Engineer: The target is the global nitrogen regulator from Nostoc sp.

Target sequence: MIVTQDKALANVFRQMATGAFPPVVETFERNKTIFFPGDPAERVYFLLKGAVKLSRVYEAGEEITVALLRENSVFGVLSLLTGNKSDRFYHAVAFTPVELLSAPIEQVEQALKENPELSMLMLRGLSSRILQTEMMIETLAHRDMGSRLVSFLLILCRDFGVPCADGITIDLKLSHQAIAEAIGSTRVTVTRLLGDLREKKMISIHKKKITVHKPVTLSRQFT

Starting minibinder: MTARDEFEDLLDALLRAMTTPEGGDRERAKEVVRQQAPVVRAALDREPPDPGLRALVDLAIEVVNAPNDDEAKPVREFFYDEFARFEASQ

Predicted starting complex, target first:
């Protein structure tokens, strides 16, 4: 039951208002950076509304999407409880308009130490994040880019899907570039692959939102 | 919105125009491409010159203005070739 766990994590952030540094509500417009790689890792974030993209930026300027975080996700946690004051490893960007809570990492650490039940909720949230990561590893293991695209769309159906009469609509506006970054492909290849899926009537696209018509059928293609 | 952002909308419209069966829905999709092209061009006019992106917009218009599928096919393949070259140059 992720919903109950996610609500409890939000309550942890709101209740960490001890001393002079309460959690802060922050908003970001679409495509605005929340933090850059190399920034000091000083805060932990809880996503109240919208979606956040985490990516790696390489020396050639190439970006690879590591995660698309949905509402009730926690992020900015790599330095949590490590004693290591490392810099941010990922680029974090508002993929949609976002509203988030942020708190100093030290206050989050203290709250977790003082409340073992809240620590268990955090562990459950991190376990869910690991599952998503493992599903992405399986996606990238496909050598065929068509298979990667389908696997990625099925992950998005799980995390952002809204059931409809025709299947599952992914409730995100997806550019061809954003998909390319997620599956390690190019924009031109993604454009061709989406066209192929649409011609086969496996998807439809309306206002940049993709509806997957037969997700069970598509899922079986990878077994 | 930047020219690159507006081009994403053009790509979506072009994909729909190229993959919709012949009929009224296809013609509506083609019209969306024709309406989006000047939006991309206007954004390009406000930004540093990008002749590669401008050429892709022009080719997208050529694809949707082809009189039939037989004439559209070679233009579509040329669009994809130029798109791949553009992406490689980035």
């Amino acid at each position: 039951m992720i919903v109950t766990q996610d609500k409890a994590l939000a309550n942890v952030f709101r209740q960490m208002a001890t001393g002079a540094f309460p959690p802060v509500v922050e908003t970001f417009e679409r495509n605005k950076t929340i933090f850059f790689p190399g920034d000091p890792a000083e805060r932990v974030y809880f996503l109240l509304k919208g979606a956040v993209k985490l990516s790696r930026v390489y020396e050639a300027g190439e970006e690879i999407t590591v995660a698309l975080l949905r509402e009730n996700s926690v992020f900015g946690v790599l330095s949590l409880l490590t004693g290591n004051k490392s810099d941010r490893f990922y680029h974090a960007v508002a993929f949609t308009p976002v509203e988030l809570l942020s708190a100093p990492i030290e206050q989050v650490e203290q709250a977790l130490k003082e409340n073992p039940e809240l620590s268990m909720l955090m562990l459950r949230g991190l376990s869910s994040r690991i599952l998503q990561t493992e599903m992405m590893i399986e996606t990238l293991a496909h050598r065929d880019m068509g298979s990667r695209l389908v696997s990625f769309l099925l992950i998005l159906c799980r995390d952002f899907g809204v059931p409809c009469a025709d299947g599952i609509t992914i409730d995100l506006k997806l550019s061809h570039q954003a998909i390319a970054e997620a599956i390690g492909s190019t924009r031109v290849t993604v454009t061709r692959l989406l066209g192929d899926l649409r011609e086969k009537k496996m998807i439809s696209i309306h206002k940049k939102k993709i509806t997957v018509h037969k997700p069970v059928t598509l899922s079986r293609q990878f077994t | 919105m930047t020219a690159r952002d507006e081009f994403e909308d053009l790509l979506d419209a072009l994909l729909r125009a190229m993959t919709t069966p012949e009929g009224g829905d296809r013609e509506r999709a083609k019209e969306v491409v024709r309406q989006q092209a000047p939006v991309v061009r206007a954004a390009l006019d406000r930004e540093p010159p990008d002749p590669g992106l401008r050429a892709l917009v022009d080719l997208a218009i050529e694809v949707v203005n082809a009189p039939n599928d037989d004439e559209a096919k070679p233009v579509r393949e040329f669009f994809y070739d130029e798109f791949a070259r553009f992406e490689a140059s980035q």

Analyst: All structures and binding outcomes here are computed predictions, not measurements.

Engineer: The first mutant has R to E at position 16, in binder helix 1, where arginine rests against target R198. What happens?

Analyst: The replacement is predicted to be tolerated, with no real change, so the starting sequence remains the working design. Glutamate still lies against R198. Binder D12 gains links to target H176 and K208, and binder E77 pairs with target R192, without an evident net benefit.

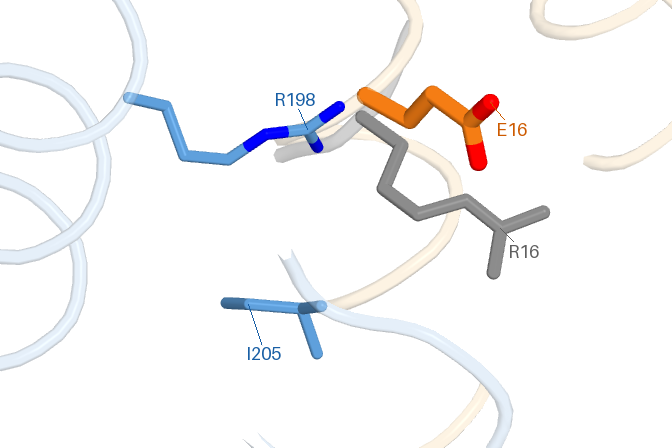
R to E at position 16 near target R198 and I205, with the old side chain gray, the new one orange and target residues blue. Each close-up shows one of several predicted models, with close polar atoms joined by dashes; the text goes by what most predictions agree on, which may be fewer bonds.

Engineer: What about R to L at position 4? That helix 1 arginine only grazes target R187.

Analyst: The modelled interaction gets much stronger, and this becomes the working design. Leucine hardly touches R187 either, but binder E8 now packs against it, and binder E87 against target T186 and V188. Removing a positive charge near R187 may let these neighbours settle closer.

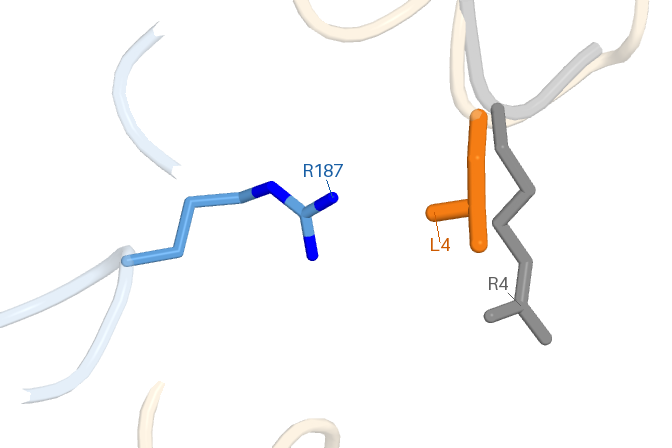
R to L at position 4, beside target R187.

Engineer: In helix 4, take F to M at position 83 with A to K at position 84. The phenylalanine contacts target R187 and V188, while the alanine brushes V188.

Analyst: The pair is predicted to be damaging and is dropped. Methionine keeps both partners. Lysine reaches V188 but sits near positively charged target R192, and binder E87 loses target T186. Charge repulsion or the missing aromatic ring could be responsible.

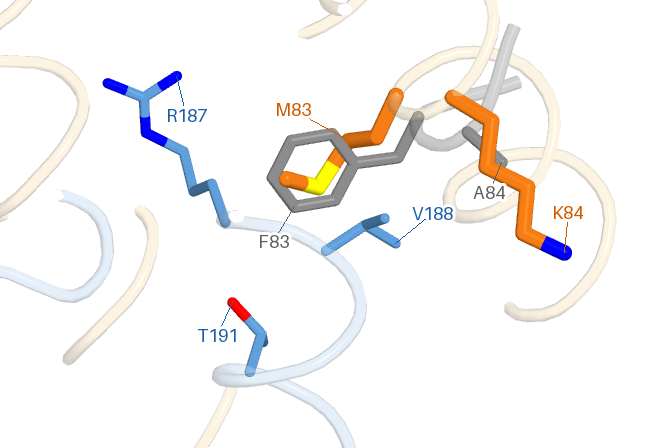
F to M at position 83 and A to K at position 84, with target R187, V188 and T191.

Engineer: Suppose R to E at position 16 returns, alongside F to R at position 78. Binder R16 touches target R198, and F78, in helix 4, has no lasting target contact.

Analyst: Together they are predicted to be advantageous, and both enter the working design. E16 forms a salt bridge with R198, though binder T19's backbone and T20 lose hydrogen bonds to it. Binder D12 pairs with target K208, and binder F83 reaches target T191. Charge matching plausibly helps, but E16 alone makes no difference in the starting sequence, so neither replacement can take sole credit.

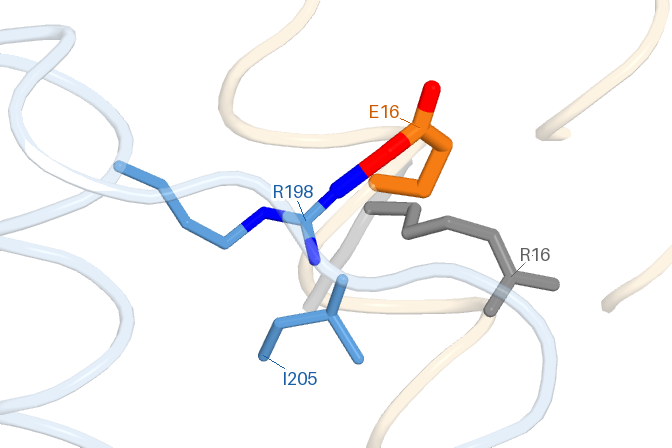
R to E at position 16, with target R198 and I205.

Engineer: How does E to Q at position 8 fare? This helix 1 glutamate lies against target S175 and H176, hydrogen-bonds to the backbone of H176 and Q177, and forms a salt bridge with R187. Its own backbone bonds to target K208.

Analyst: The modelled interaction gets much weaker, so glutamate stays. Glutamine has only a hydrogen bond to R187, and the binder shifts, its L11 and D12 losing target H176. Since the two side chains are similar in size, the negative charge probably matters.

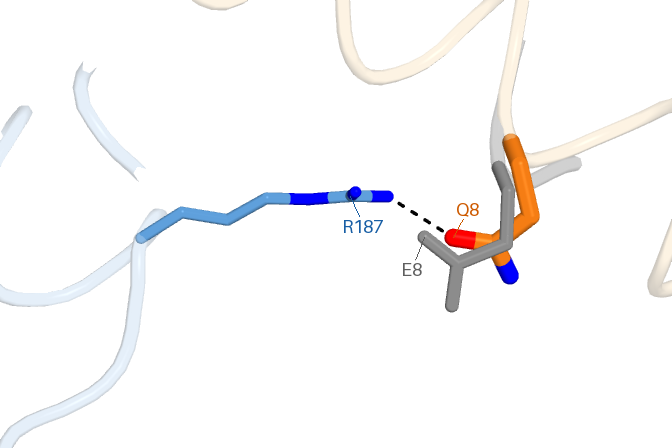
E to Q at position 8 near target R187, with the old binder laid onto the new pose.

Engineer: And A to D at position 84, where alanine just skims target V188?

Analyst: It is predicted to be severely damaging and is set aside. The binder has no reliable placement, so contacts cannot explain the result. A larger, charged group may fit poorly beside that hydrophobic valine.

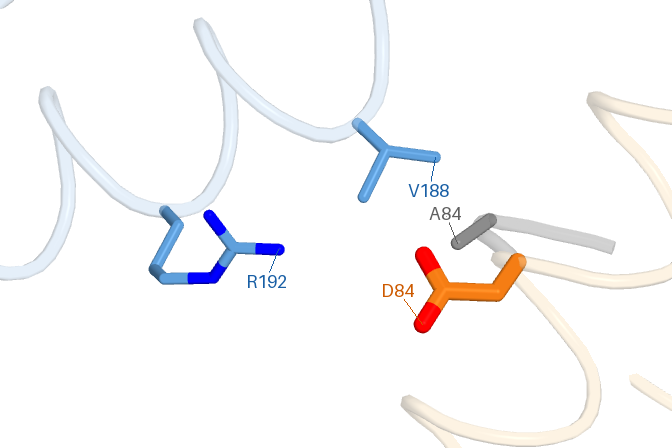
A to D at position 84, with target V188 and R192.

Engineer: Consider E to D at position 8 with L to D at position 15. The glutamate ties into target S175 through Q177, R187 and K208. The leucine, also in helix 1, lies against target T191, L194 and R198.

Analyst: This mutant's modelled interaction gets far weaker, and neither replacement is kept. No dependable bound arrangement emerges. Aspartate may be too short at position 8, or costly to bury at position 15, but the effects cannot be separated.

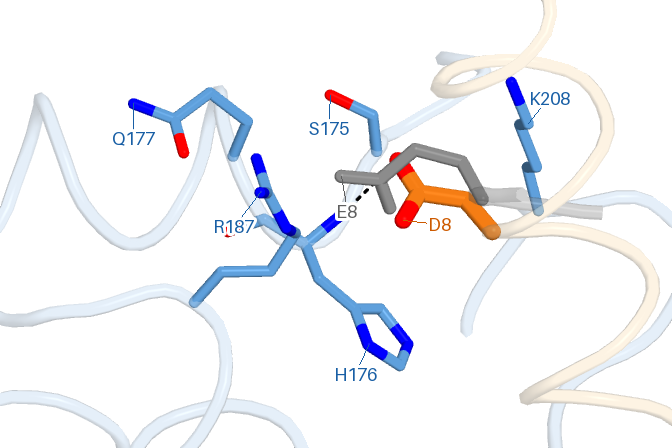
E to D at position 8, with target S175, H176, Q177, R187 and K208.

Engineer: What does F to Y at position 83 do? The ring currently sits against target R187, V188 and T191.

Analyst: The added hydroxyl is predicted to be highly damaging, so phenylalanine remains. Tyrosine retains only V188, while binder E8 loses packing with target S175 and H176, and binder L11 with H176. This spot may lack room or a partner for the polar group.

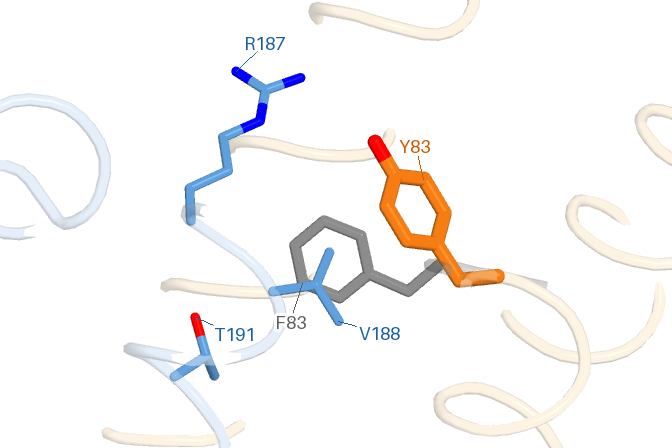
F to Y at position 83, among target R187, V188 and T191.

Engineer: How about E to N at position 8, replacing the glutamate that links target R187 with the backbone of H176 and Q177?

Analyst: The modelled interaction gets much weaker, leaving the working design unchanged. Asparagine only hydrogen-bonds to R187. The binder moves, separating its D9 from target K208 and its L11 and D12 from target H176. As with glutamine, a neutral amide seems unable to hold this network together.

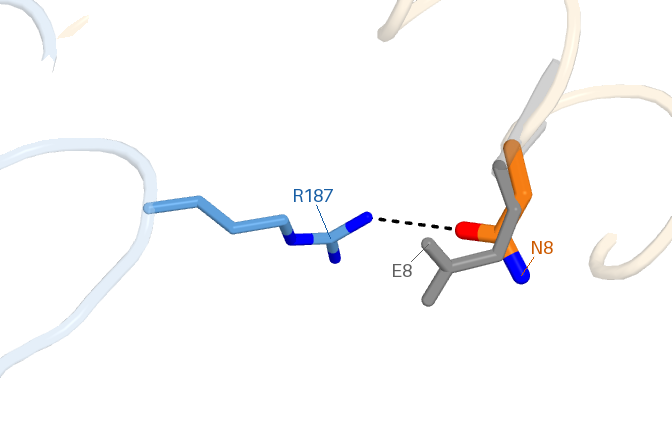
E to N at position 8 beside target R187, with the old binder superimposed on the new pose.

Engineer: Another mutant combines L to F at position 11 and T to A at position 19, both in helix 1. The leucine touches target H176 and R187. The threonine contacts target R198 and E199, hydrogen-bonding to the arginine.

Analyst: That combination is predicted to be very damaging and is discarded. In a shifted pose, phenylalanine meets target T191, alanine scarcely reaches target K201, and binder E8 loses its bonds to the target backbone. Extra bulk at 11, the lost hydroxyl at 19, or both may displace the helix.

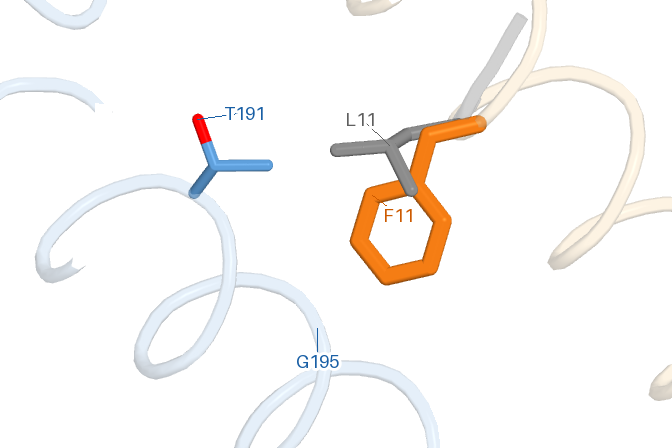
L to F at position 11 near target T191 and G195, with the old binder laid onto the new pose.

Engineer: What follows from D to L at position 9? This helix 1 aspartate forms a salt bridge with target K208.

Analyst: The modelled interaction gets far weaker, and leucine is not adopted. It finds no steady partner, the binder shifts, and its E8 loses contacts with target S175 and H176. Contact with K208 may help keep this stretch of helix aligned.

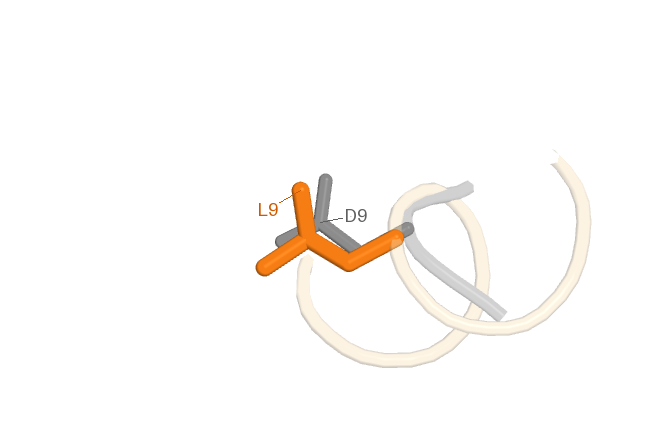
D to L at position 9, with the old binder overlaid on the new pose and no target residue close enough to draw.

Engineer: And D to Y at position 9 with P to A at position 74? The aspartate pairs with target K208, while the proline, in helix 4, makes no consistent target contact.

Analyst: This pair is predicted to be advantageous, and the working design takes both. Tyrosine lies against K208, which also gains a salt bridge with binder E8 and packing with binder D12. Position 9 therefore need not be acidic: a broad ring may support the lysine where leucine does not. Alanine could also steady helix 4, so the credit is unresolved.

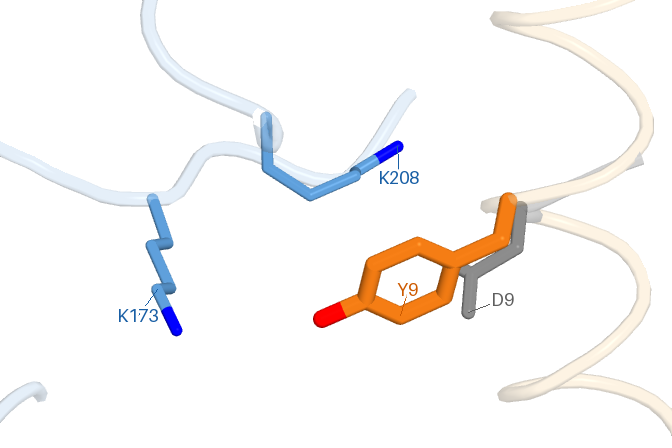
D to Y at position 9, with target K173 and K208.

Engineer: Take E to Y at position 8 with E to D at position 16. Binder E8 now bridges target R187 and K208 besides bonding to the target backbone, and binder E16 pairs with target R198.

Analyst: The modelled interaction gets much weaker, so both glutamates stay. The pose is too uncertain for assigning contacts. Losing the charge at 8 would fit the earlier mutants, though the shorter acid at 16 may contribute.

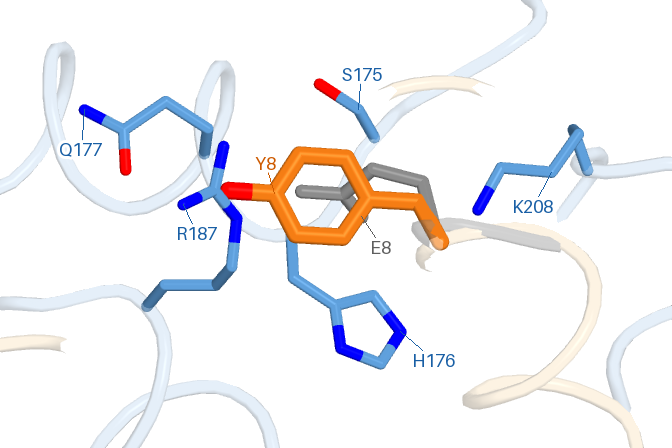
E to Y at position 8, laid onto the earlier design's pose, with target S175, H176, Q177, R187 and K208.

Engineer: What of E to F at position 8 with Y to V at position 80? The glutamate holds that same network, and the helix 4 tyrosine rests on target T191 and R192.

Analyst: These are predicted to be strongly damaging, and neither carries forward. The binder cannot be placed with confidence. Phenylalanine cannot supply glutamate's polar bonds, and valine covers less surface than tyrosine, so either might be at fault.

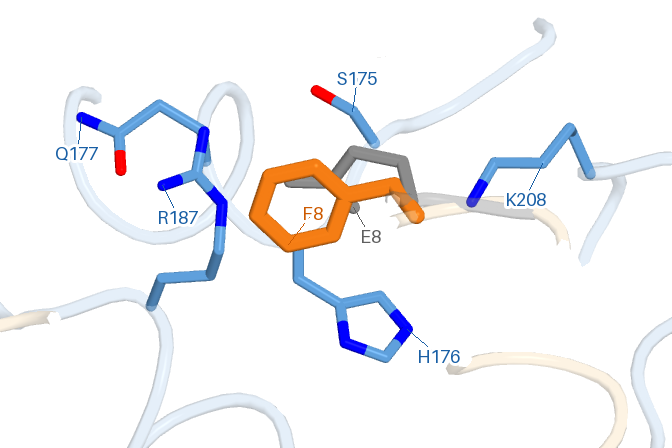
E to F at position 8, overlaid on the earlier design's pose, with target S175, H176, Q177, R187 and K208.

Engineer: How do L to F at position 11 and F to R at position 83 fare? The leucine contacts target H176 and R187, and the phenylalanine target R187, V188 and T191.

Analyst: The modelled interaction gets far weaker, and the working design stands. Without a trustworthy pose, the cause is uncertain. The new arginine could repel R187, while a ring at 11 could crowd the interface.

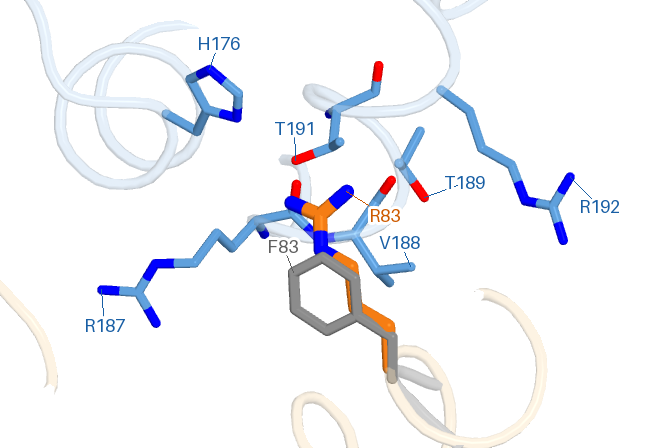
F to R at position 83, laid onto the earlier design's pose, with target residues including R187, V188, T191 and R192.

Engineer: Which design ranks best overall?

Analyst: It carries R to L at position 4, D to Y at position 9, R to E at position 16, P to A at position 74 and F to R at position 78. Its modelled interaction is much stronger than the starting binder's, and its interface is predicted with confidence.

Final sequence: MTALDEFEYLLDALLEAMTTPEGGDRERAKEVVRQQAPVVRAALDREPPDPGLRALVDLAIEVVNAPNDDEAKAVRERFYDEFARFEASQ

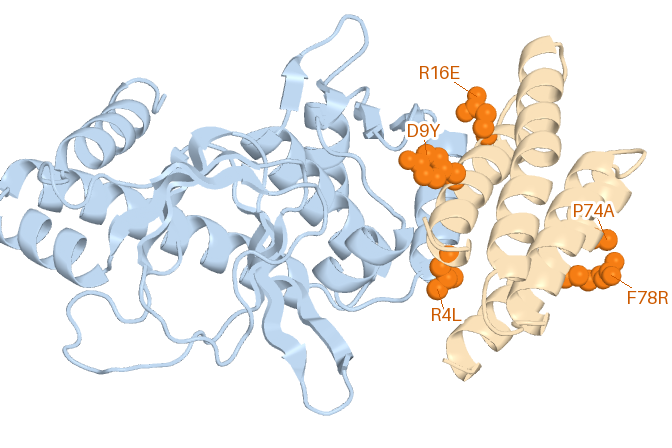
The final complex, with the target pale blue, the binder pale orange and side chains that differ from the start as orange spheres.

Engineer: What does this target want from a binder?

Analyst: The predictions favor acidic groups around a closely fitted hydrophobic patch on binder helices 1 and 4. The clearest preferences are glutamate at 8, joining target R187, K208 and the backbone of H176 and Q177, and phenylalanine at 83, against target R187, V188 and T191. Leucine is favored over arginine at 4, and position 9 appears to need a side chain that engages target K208, such as tyrosine or aspartate.

Binder L11, L15 and Y80 add packing. Binder D12 pairs with target K208, binder E16 and T19 hold target R198, and binder E87 bonds to the target backbone at R187 and V188, although none of these is shown individually to be essential. The predictions argue against neutral residues at 8, a hydroxyl on the ring at 83 and aspartate at 84. Less certainly, because the replacements come in pairs, they disfavor lysine at 84, added bulk at 11 and charge at 15 or 83.